The target is a PqqD family protein from Bacillus, possibly a single domain of it. The site is a mostly helical surface where acidic side chains sit beside hydrophobic ones and lysines.

Target sequence: MLRILLNKDLLVYEENNEMILINMVKNKFYALDYMGTVIWKEIVREKNVKKIIEYICNEFNAEYQEVEDDILNFIFELKKAGVIKIA

Starting antibody Fv: VH: QVQLVQSGAEVKKPGSSVKVSCKASGGSISDYYISWVRQAPGQGLEYLGWIIPDPGYVKYNEKFKGRVTITADKSTSTAYMELSSLRSEDTAVYYCARSEGWISYGHLGLDYWGQGTMVTVSS VL: DVVMTQSPLSLPVTLGQPASISCRSSQSLLGFRGDNSLYWFQQRPGQSPRRLIYKASNRASGVPDRFSGSGSGTDFTLKISRVEAEDVGVYYCMQSKLRPPTFGQGTKLEIK

Predicted structure:
């Protein structure tokens, strides 16, 4: 149902399994730790929020409700930073 | 910073509905999750549900699903909670609270609370 | 639902002395990211709740450093190193790992 649209003016730096996402238009950035970087890479591959949650559940052997709440919070933060839009 | 200002106290009859408002002043509710929590007199706290105001994604405590409706109006920076089929057991102070997810690592961190709205259900 | 059990329910304390409040959950609150979705709130008489601790051990902004949280999994503790008159009120733990979020029964802290 919920789908993610990536910001086309986004610049990405990755180093040591961590990442910085930069909104070039708004000159805002968001730093990702290791787990944030893992989740971001799945967001880039799969833009359907439900499928992202399912992937993370399988990868980390975690409960759907827990992952859903965490992923929703994560994408809400990215939306506030102007990195993505949610449709 | 942003304050959450709730609507005034209400007295209701059993079987009716109540709609409580929660207005964000000094900012937009689109930057926050808005949660609703209630507290019966002399009792503890009970979670009702929450909303991501943009795009309007909502979750309910299953205990209240079917009786509670949570909505938001982005243009007025106001969230609403409506509870239907009221019973005397619904007498409580109803709070809205917000979460800035990045600070708390969770949309349910409840870092700022409204002043509360007393709803009394009596016949 | 996850049951949150606080102990004690009533806590009379002498000013300047330490206080300790226990919170136990019926299920582990340790998440897949390695943190615990456990929160502590203070409700002073006649006021709305105020967040003290997030993610078990992190002090919220503006909270005095005499408040600290600890614990992991199912057992958590809120400590006040030196109780002050303004600390009177009811303290709640809350879990948000599993829906619905649930609160403990509350611990009423009073000055002897």
């Amino acid at each position: 149902m919920l789908r993610i649209l990536l910001n086309k003016d986004l610049l990405v730096y990755e180093e040591n399994n961590e990442m910085i996402l930069i909104n070039m238009v708004k000159n805002k950035f968001y730093a990702l730790d290791y787990m944030g970087t893992v989740i971001w890479k799945e967001i880039v591959r799969e833009k359907n929020v439900k499928k992202i949650i399912e992937y993370i559940c399988n990868e980390f052997n975690a409960e759907y409700q827990e992952v859903e709440d965490d992923i929703l919070n994560f994408i809400f933060e990215l939306k506030k930073a102007g990195v993505i839009k949610i449709a | 910073q942003v304050q959450l200002v709730q609507s005034g106290a209400e007295v209701k009859k059993p079987g009716s509905s109540v709609k409580v408002s929660c207005k964000a002043s000094g900012g937009s509710i689109s930057d926050y999750y808005i949660s609703w929590v209630r507290q019966a007199p002399g009792q503890g706290l009970e979670y009702l549900g929450w909303i991501i105001p943009d795009p309007g994604y909502v979750k309910y405590n299953e205990k209240f699903k079917g009786r509670v409706t949570i909505t938001a109006d982005k243009s007025t920076s106001t969230a609403y909670m409506e509870l239907s089929s009221l019973r005397s057991e619904d007498t409580a102070v109803y709070y809205c609270a917000r979460s800035e997810g990045w600070i708390s690592y969770g949309h349910l961190g409840l870092d700022y609370w409204g002043q509360g709205t007393m709803v009394t259900v009596s016949s | 639902d996850v049951v949150m059990t606080q102990s004690p329910l009533s806590l009379p304390v002498t000013l300047g002395q330490p206080a300790s409040i226990s919170c136990r959950s019926s299920q582990s609150l340790l998440g897949f990211r390695g943190d615990n979705s456990l929160y502590w709130f203070q409700q002073r008489p006649g006021q709305s709740p105020r967040r003290l601790i997030y993610k078990a051990s992190n002090r919220a902004s503006g909270v005095p450093d005499r408040f600290s949280g600890s614990g992991s999994g199912t057992d958590f503790t809120l400590k006040i190193s030196r109780v002050e008159a303004e600390d009177v009120g009811v303290y709640y733990c809350m879990q948000s790992k599993l829906r619905p979020p649930t609160f403990g029964q509350g611990t009423k802290l009073e000055i002897k």

Binder residues carry HC (heavy chain) or LC (light chain), unprefixed residues are the target's, and numbering is sequential along each chain. All structures and outcomes here are computed, and none has been checked by experiment. Each design is made from, and compared with, the best so far, called the parent.

The LC R99Y variant is predicted to be a far worse binder than the parent. In CDR-L3, LC Arg99 forms salt bridges with Glu68 and Asp69, rests against Gln65 and hydrogen-bonds to it through its own backbone. The variant cannot be placed reliably, plausibly because tyrosine offers those acids no positive charge.

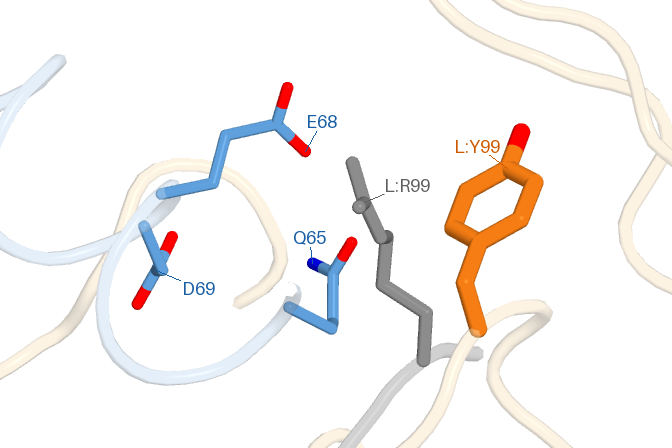
LC R99Y beside Gln65, Glu68 and Asp69, with the old side chain gray, the new one orange and target residues blue. Throughout, dashed lines are the polar contacts of just the one model drawn; the text goes by what most predictions agree on, which may be fewer bonds.

According to the prediction, LC S96D makes the binder worse at holding the target. LC Ser96, in CDR-L3, has no lasting contact, while the aspartate sits near Asp69. Repulsion between them probably outweighs a new hydrogen bond from the HC Gly106 backbone to Asn73.

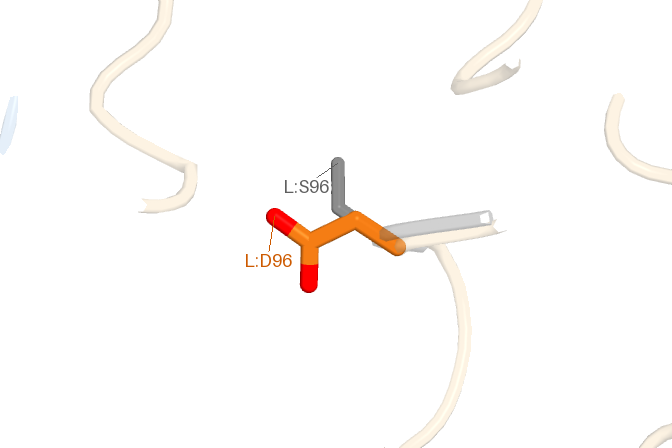
LC S96D, with no target residue near enough to draw.

Against the parent, the design with HC S30W and LC R99D loses heavily on predicted affinity. HC Ser30, in CDR-H1, only grazes Phe76 and Lys79, whereas LC Arg99 pairs with Glu68 and Asp69. No dependable complex emerges. Placing an acid against acids is the likelier cause, though the edits are not separated.

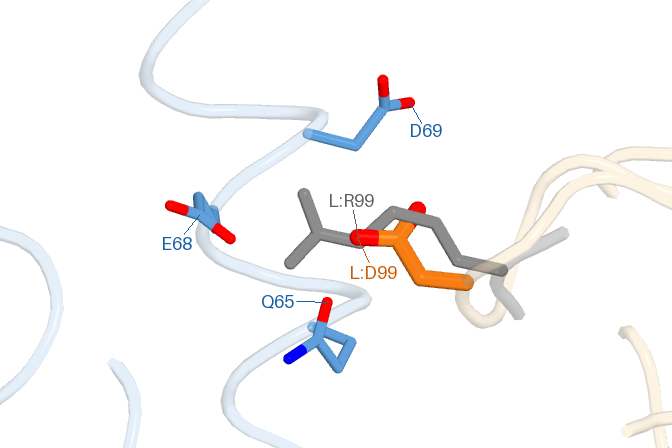
LC R99D with Gln65, Glu68 and Asp69.

The binder bearing LC K97S is expected to engage the target far less tightly than the parent does. LC Lys97, in CDR-L3, lies against Glu66, and with serine the binding mode becomes uncertain. Both the reach and the charge of lysine may matter on this acidic surface.

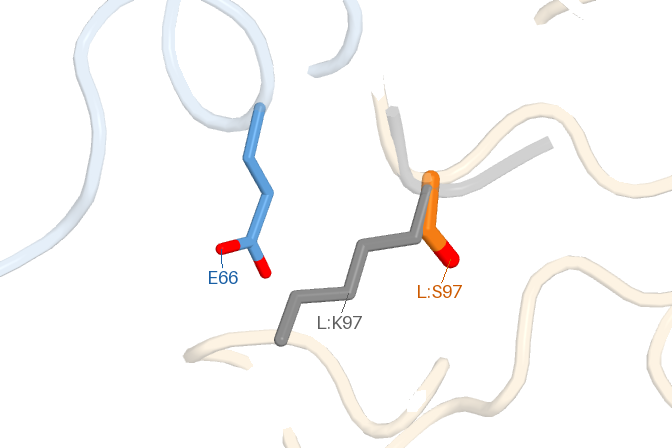
LC K97S with Glu66.

Modelled binding by the HC W102N variant surpasses that of the parent. In CDR-H3, HC Trp102 leans on Glu77 and bonds to it through its own backbone, while asparagine only brushes it. Nearby, HC Ile103 now meets Tyr30 and Glu77, and HC Ser104 bonds to the Ala31 backbone. The smaller residue may let the loop settle, offsetting contacts lost at Gln65, Asp69 and Leu72. This design becomes the parent.

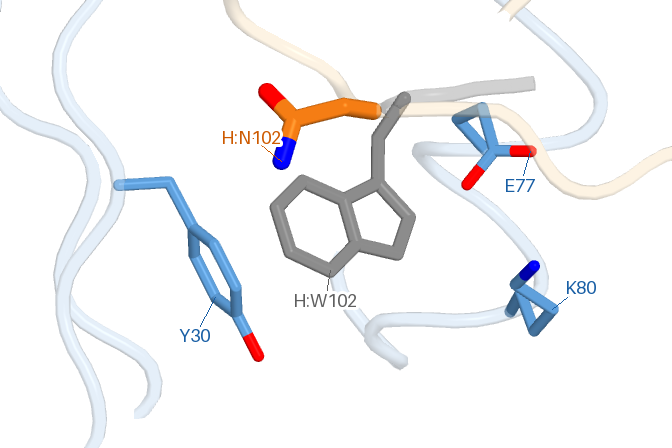
HC W102N with Tyr30, Glu77 and Lys80.

Once LC F32S is made, the computed interaction is severely undermined. LC Phe32, in CDR-L1, nestles among Met35, Ile56, Ala62, Glu66, Val67 and Asp70, and its backbone bonds to Glu66. The variant has no trustworthy placement, presumably because a small polar side chain cannot fill this largely hydrophobic pocket.

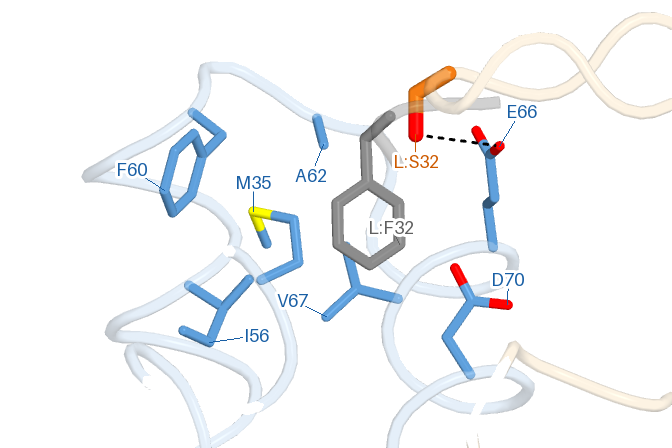
LC F32S with Met35, Ile56, Phe60, Ala62, Glu66, Val67 and Asp70.

The LC R99N variant is a far worse binder than the parent in the prediction. Asparagine gives up the salt bridges to Glu68 and Asp69 and the packing against Gln65, and finds no stable partner. New HC contacts with Leu72 and Asp69 do not compensate, which again suggests a need for a long, positive side chain.

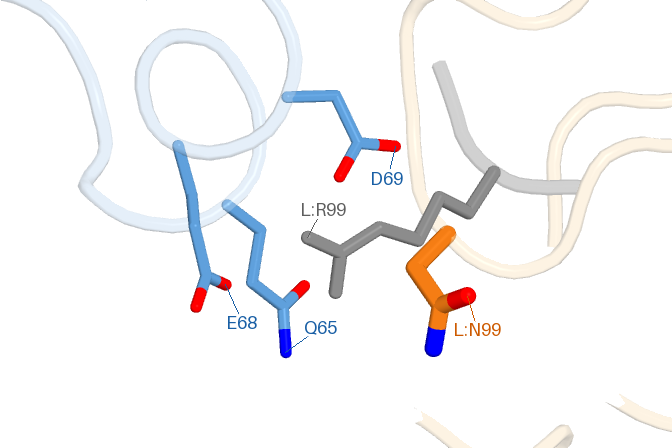
LC R99N with Gln65, Glu68 and Asp69.

HC S104D is predicted to make the binder worse at holding the target. In CDR-H3, the bond from HC Ser104 to the Ala31 backbone disappears, and HC Ile103 leaves Tyr30, though the HC Asn102 backbone picks up Asn73. Aspartate finds no lasting contact, perhaps because its side chain cannot donate a hydrogen bond.

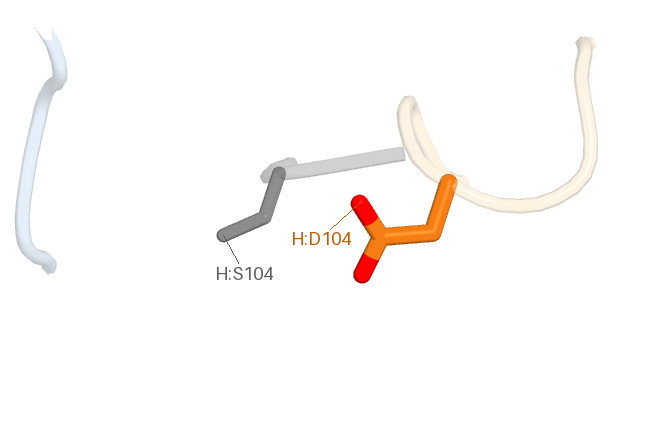
HC S104D, with the old binder laid onto the new pose and no target residue near enough to draw.

Against the parent, the HC I103T variant wins on predicted affinity. In CDR-H3, HC Ile103 lies against Tyr30, Glu77 and Leu78, whereas threonine hydrogen-bonds to Glu77 through both hydroxyl and backbone, likely a better match for a carboxylate. The backbones of HC Asp54, HC Glu100 and HC Asn102 gain bonds to Lys79, Lys80 and Asn73, respectively. The Ala31 bond and the salt bridge from HC Lys59 to Glu68 are lost. The edit is carried forward.

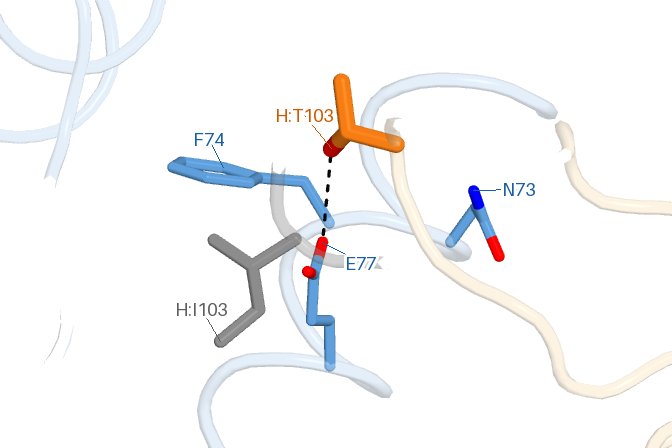
HC I103T with Asn73, Phe74 and Glu77, the old binder laid onto the new pose.

The binder bearing HC D31E and HC T103Y is modelled to engage the target less tightly than the parent does. HC Glu31, in CDR-H1, keeps the backbone bond to Lys80. HC Tyr103 keeps the backbone bond to Glu77 but not the side-chain one. Its hydroxyl may extend too far, although neither edit is tested alone.

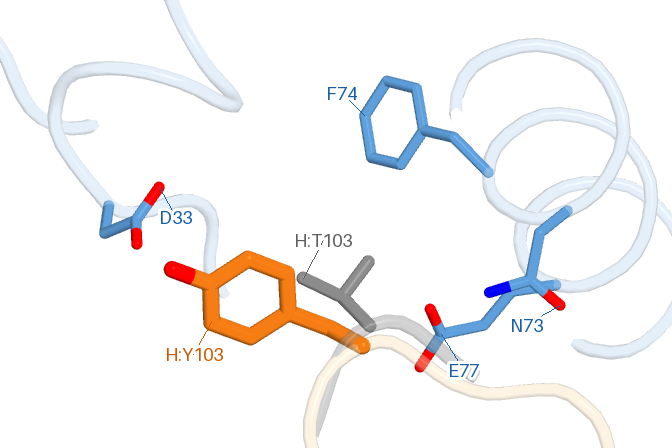
HC T103Y with Asp33, Asn73, Phe74 and Glu77.

Predicted binding by the LC L98Q variant trails that of the parent. LC Leu98, in CDR-L3, sits against Gln65, while glutamine only skims Glu63 and Gln65. The more flexible, polar side chain seems to trade away packing without earning a hydrogen bond.

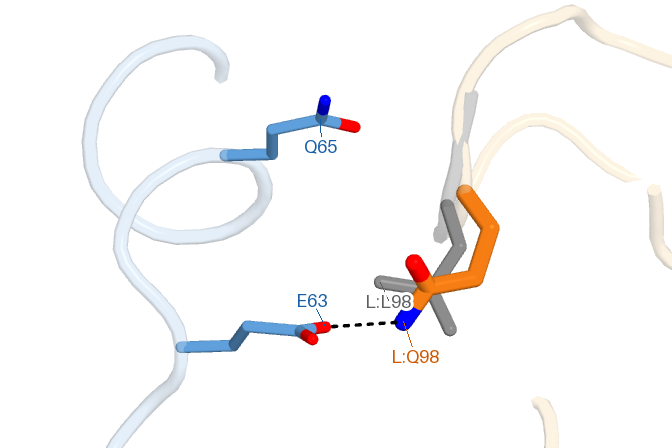
LC L98Q with Glu63 and Gln65.

Once HC N102W is made, the modelled interaction is greatly weakened. In this parent, HC Asn102 rests on Glu77 and its backbone bonds to Asn73, while the restored tryptophan scarcely reaches Tyr30 and Glu77. HC Thr103 loses its bonds to Glu77, and HC Asp31 its bond to Lys80. Despite gains elsewhere, bulk here appears to unseat CDR-H3.

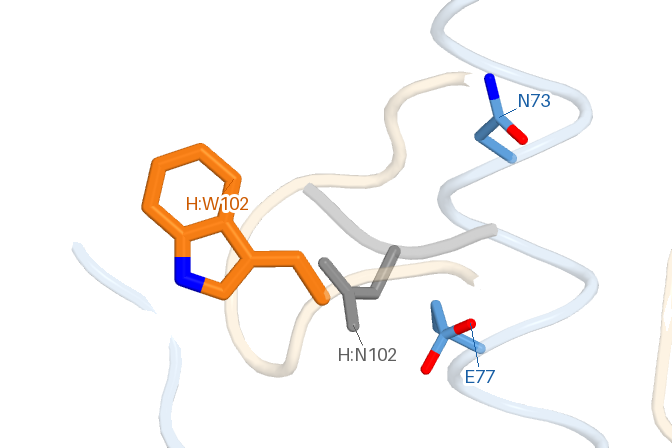
HC N102W with Asn73 and Glu77.

The design with HC D31R and LC G34N is predicted to be about as good a binder as the parent. HC Arg31 keeps the backbone bond to Lys80 and adds packing there, while HC Asp54 loses its backbone bond to Lys79. Neither residue at LC position 34, in CDR-L1, makes a persistent contact. The parent is kept.

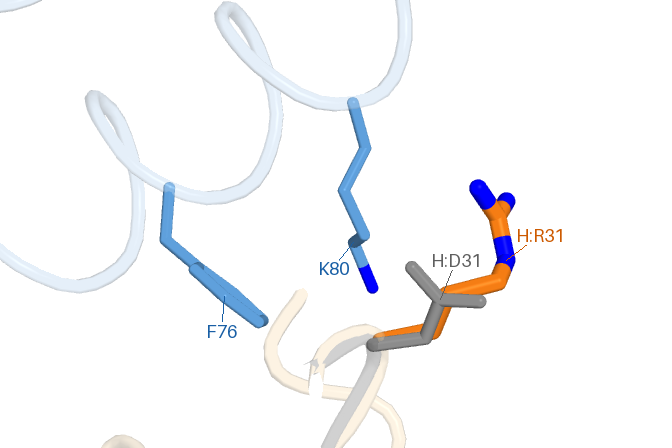
HC D31R with Phe76 and Lys80.

According to the prediction, LC F32R makes the binder far worse at holding the target. Arginine stays on Glu66 and forms salt bridges with it and Asp70, but abandons Met35, Ile56, Ala62 and Val67. Charge pairing apparently cannot replace the hydrophobic contact of the ring.

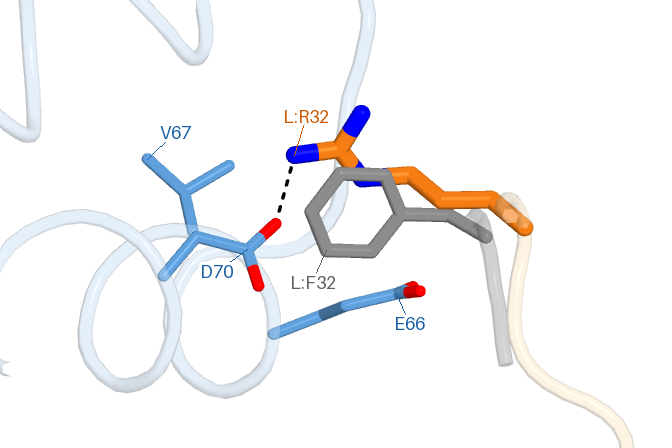
LC F32R with Glu66, Val67 and Asp70, the old binder laid onto the new pose.

Against the parent, the HC Y33A variant loses by a wide margin on computed affinity. HC Tyr33, in CDR-H1, presses against Phe76, which alanine does not reach. Backbone bonds to Lys80 and Asn73 also go, though neighbouring residues find other contacts with Lys79 and Lys80. Leaving Phe76 less covered is a plausible cost.

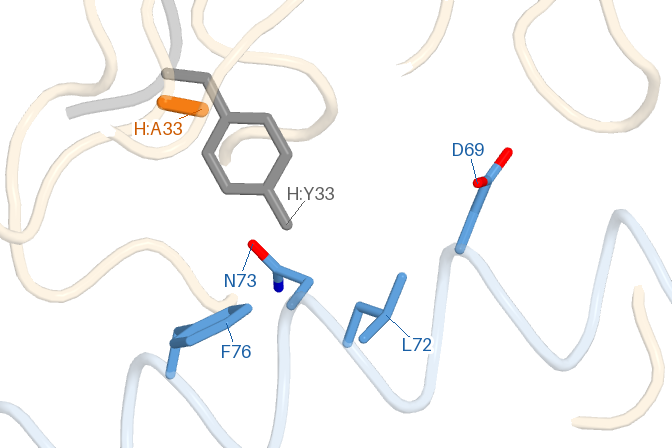
HC Y33A with Asp69, Leu72, Asn73 and Phe76.

The binder bearing HC Y33T and HC P55L is expected to engage the target more tightly than the parent does. HC Thr33 retains only a trace of the tyrosine's contact with Phe76. In CDR-H2, however, HC Leu55 meets that ring where proline had no regular partner, and HC Asp54 settles against Phe76 and Lys79. Backbone bonds to Asn73, Lys79 and Lys80 drop out. CDR-H2 may take over covering Phe76, but neither edit can be credited alone. Both are carried forward.

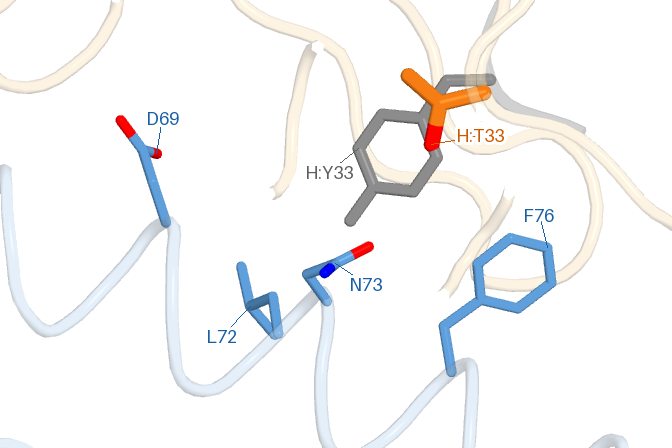
HC Y33T with Asp69, Leu72, Asn73 and Phe76.

Computed binding by the HC L55Y variant trails that of the parent. Tyrosine keeps the contact with Phe76, reaches Leu2 and hydrogen-bonds to the backbones of Leu72 and Phe76, while the HC Glu100 backbone regains Lys80. These added contacts do not explain the decline.

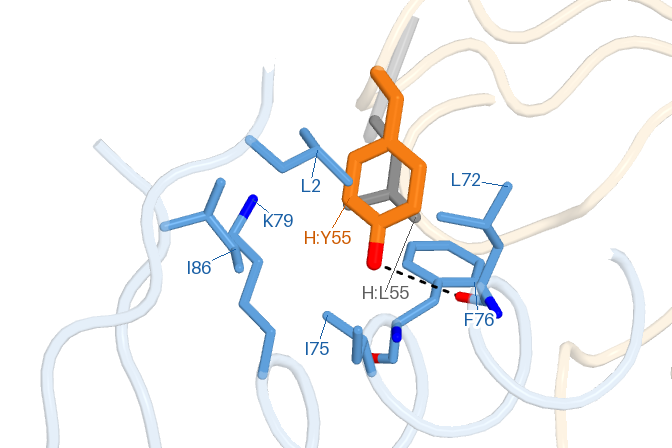
HC L55Y with Leu2, Leu72, Ile75, Phe76, Lys79 and Ile86.

The best design overall carries HC Y33T, P55L, W102N and I103T. Its predicted binding ranks far above the start's, and its interface is modelled with confidence.

Final sequence: VH: QVQLVQSGAEVKKPGSSVKVSCKASGGSISDYTISWVRQAPGQGLEYLGWIIPDLGYVKYNEKFKGRVTITADKSTSTAYMELSSLRSEDTAVYYCARSEGNTSYGHLGLDYWGQGTMVTVSS VL: DVVMTQSPLSLPVTLGQPASISCRSSQSLLGFRGDNSLYWFQQRPGQSPRRLIYKASNRASGVPDRFSGSGSGTDFTLKISRVEAEDVGVYYCMQSKLRPPTFGQGTKLEIK

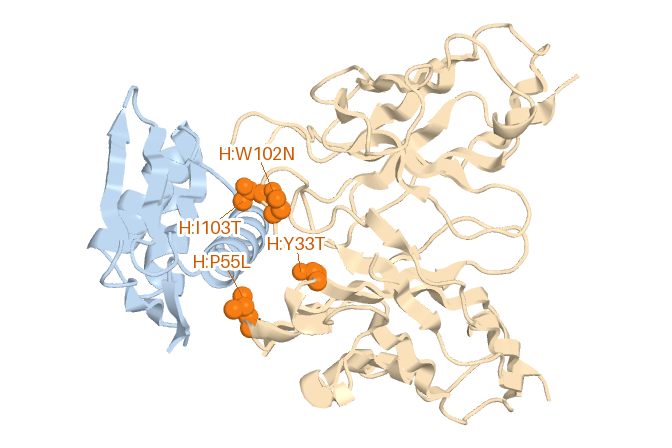
The final complex, with the target pale blue, the binder pale orange and side chains that differ from the start as orange spheres.

On the LC side, the predictions favor a hydrophobic anchor flanked by positive charge. LC Phe32 fills the pocket at Met35, Ile56, Ala62 and Val67. LC Arg99 pairs with Glu68 and Asp69, LC Arg33 pairs with Asp70, and LC Lys97 and LC Leu98 lie against Glu66 and Gln65.

On the HC side, they favor compact polar residues at Glu77, as in HC Asn102 and HC Thr103. They also favor nonpolar cover for Phe76, supplied by HC Ile52 and by HC Leu55 in combination with HC Thr33, with HC Asp54 pairing with Lys79 alongside.

The predictions argue against small or charged replacements for LC Phe32, loss of the long basic residues at LC positions 97 and 99, aspartate at LC position 96 or HC position 104, large aromatics at HC positions 55 and 102, and uncovering Phe76 without a substitute. Extra salt bridges or hydrogen bonds do not by themselves mean better predicted binding.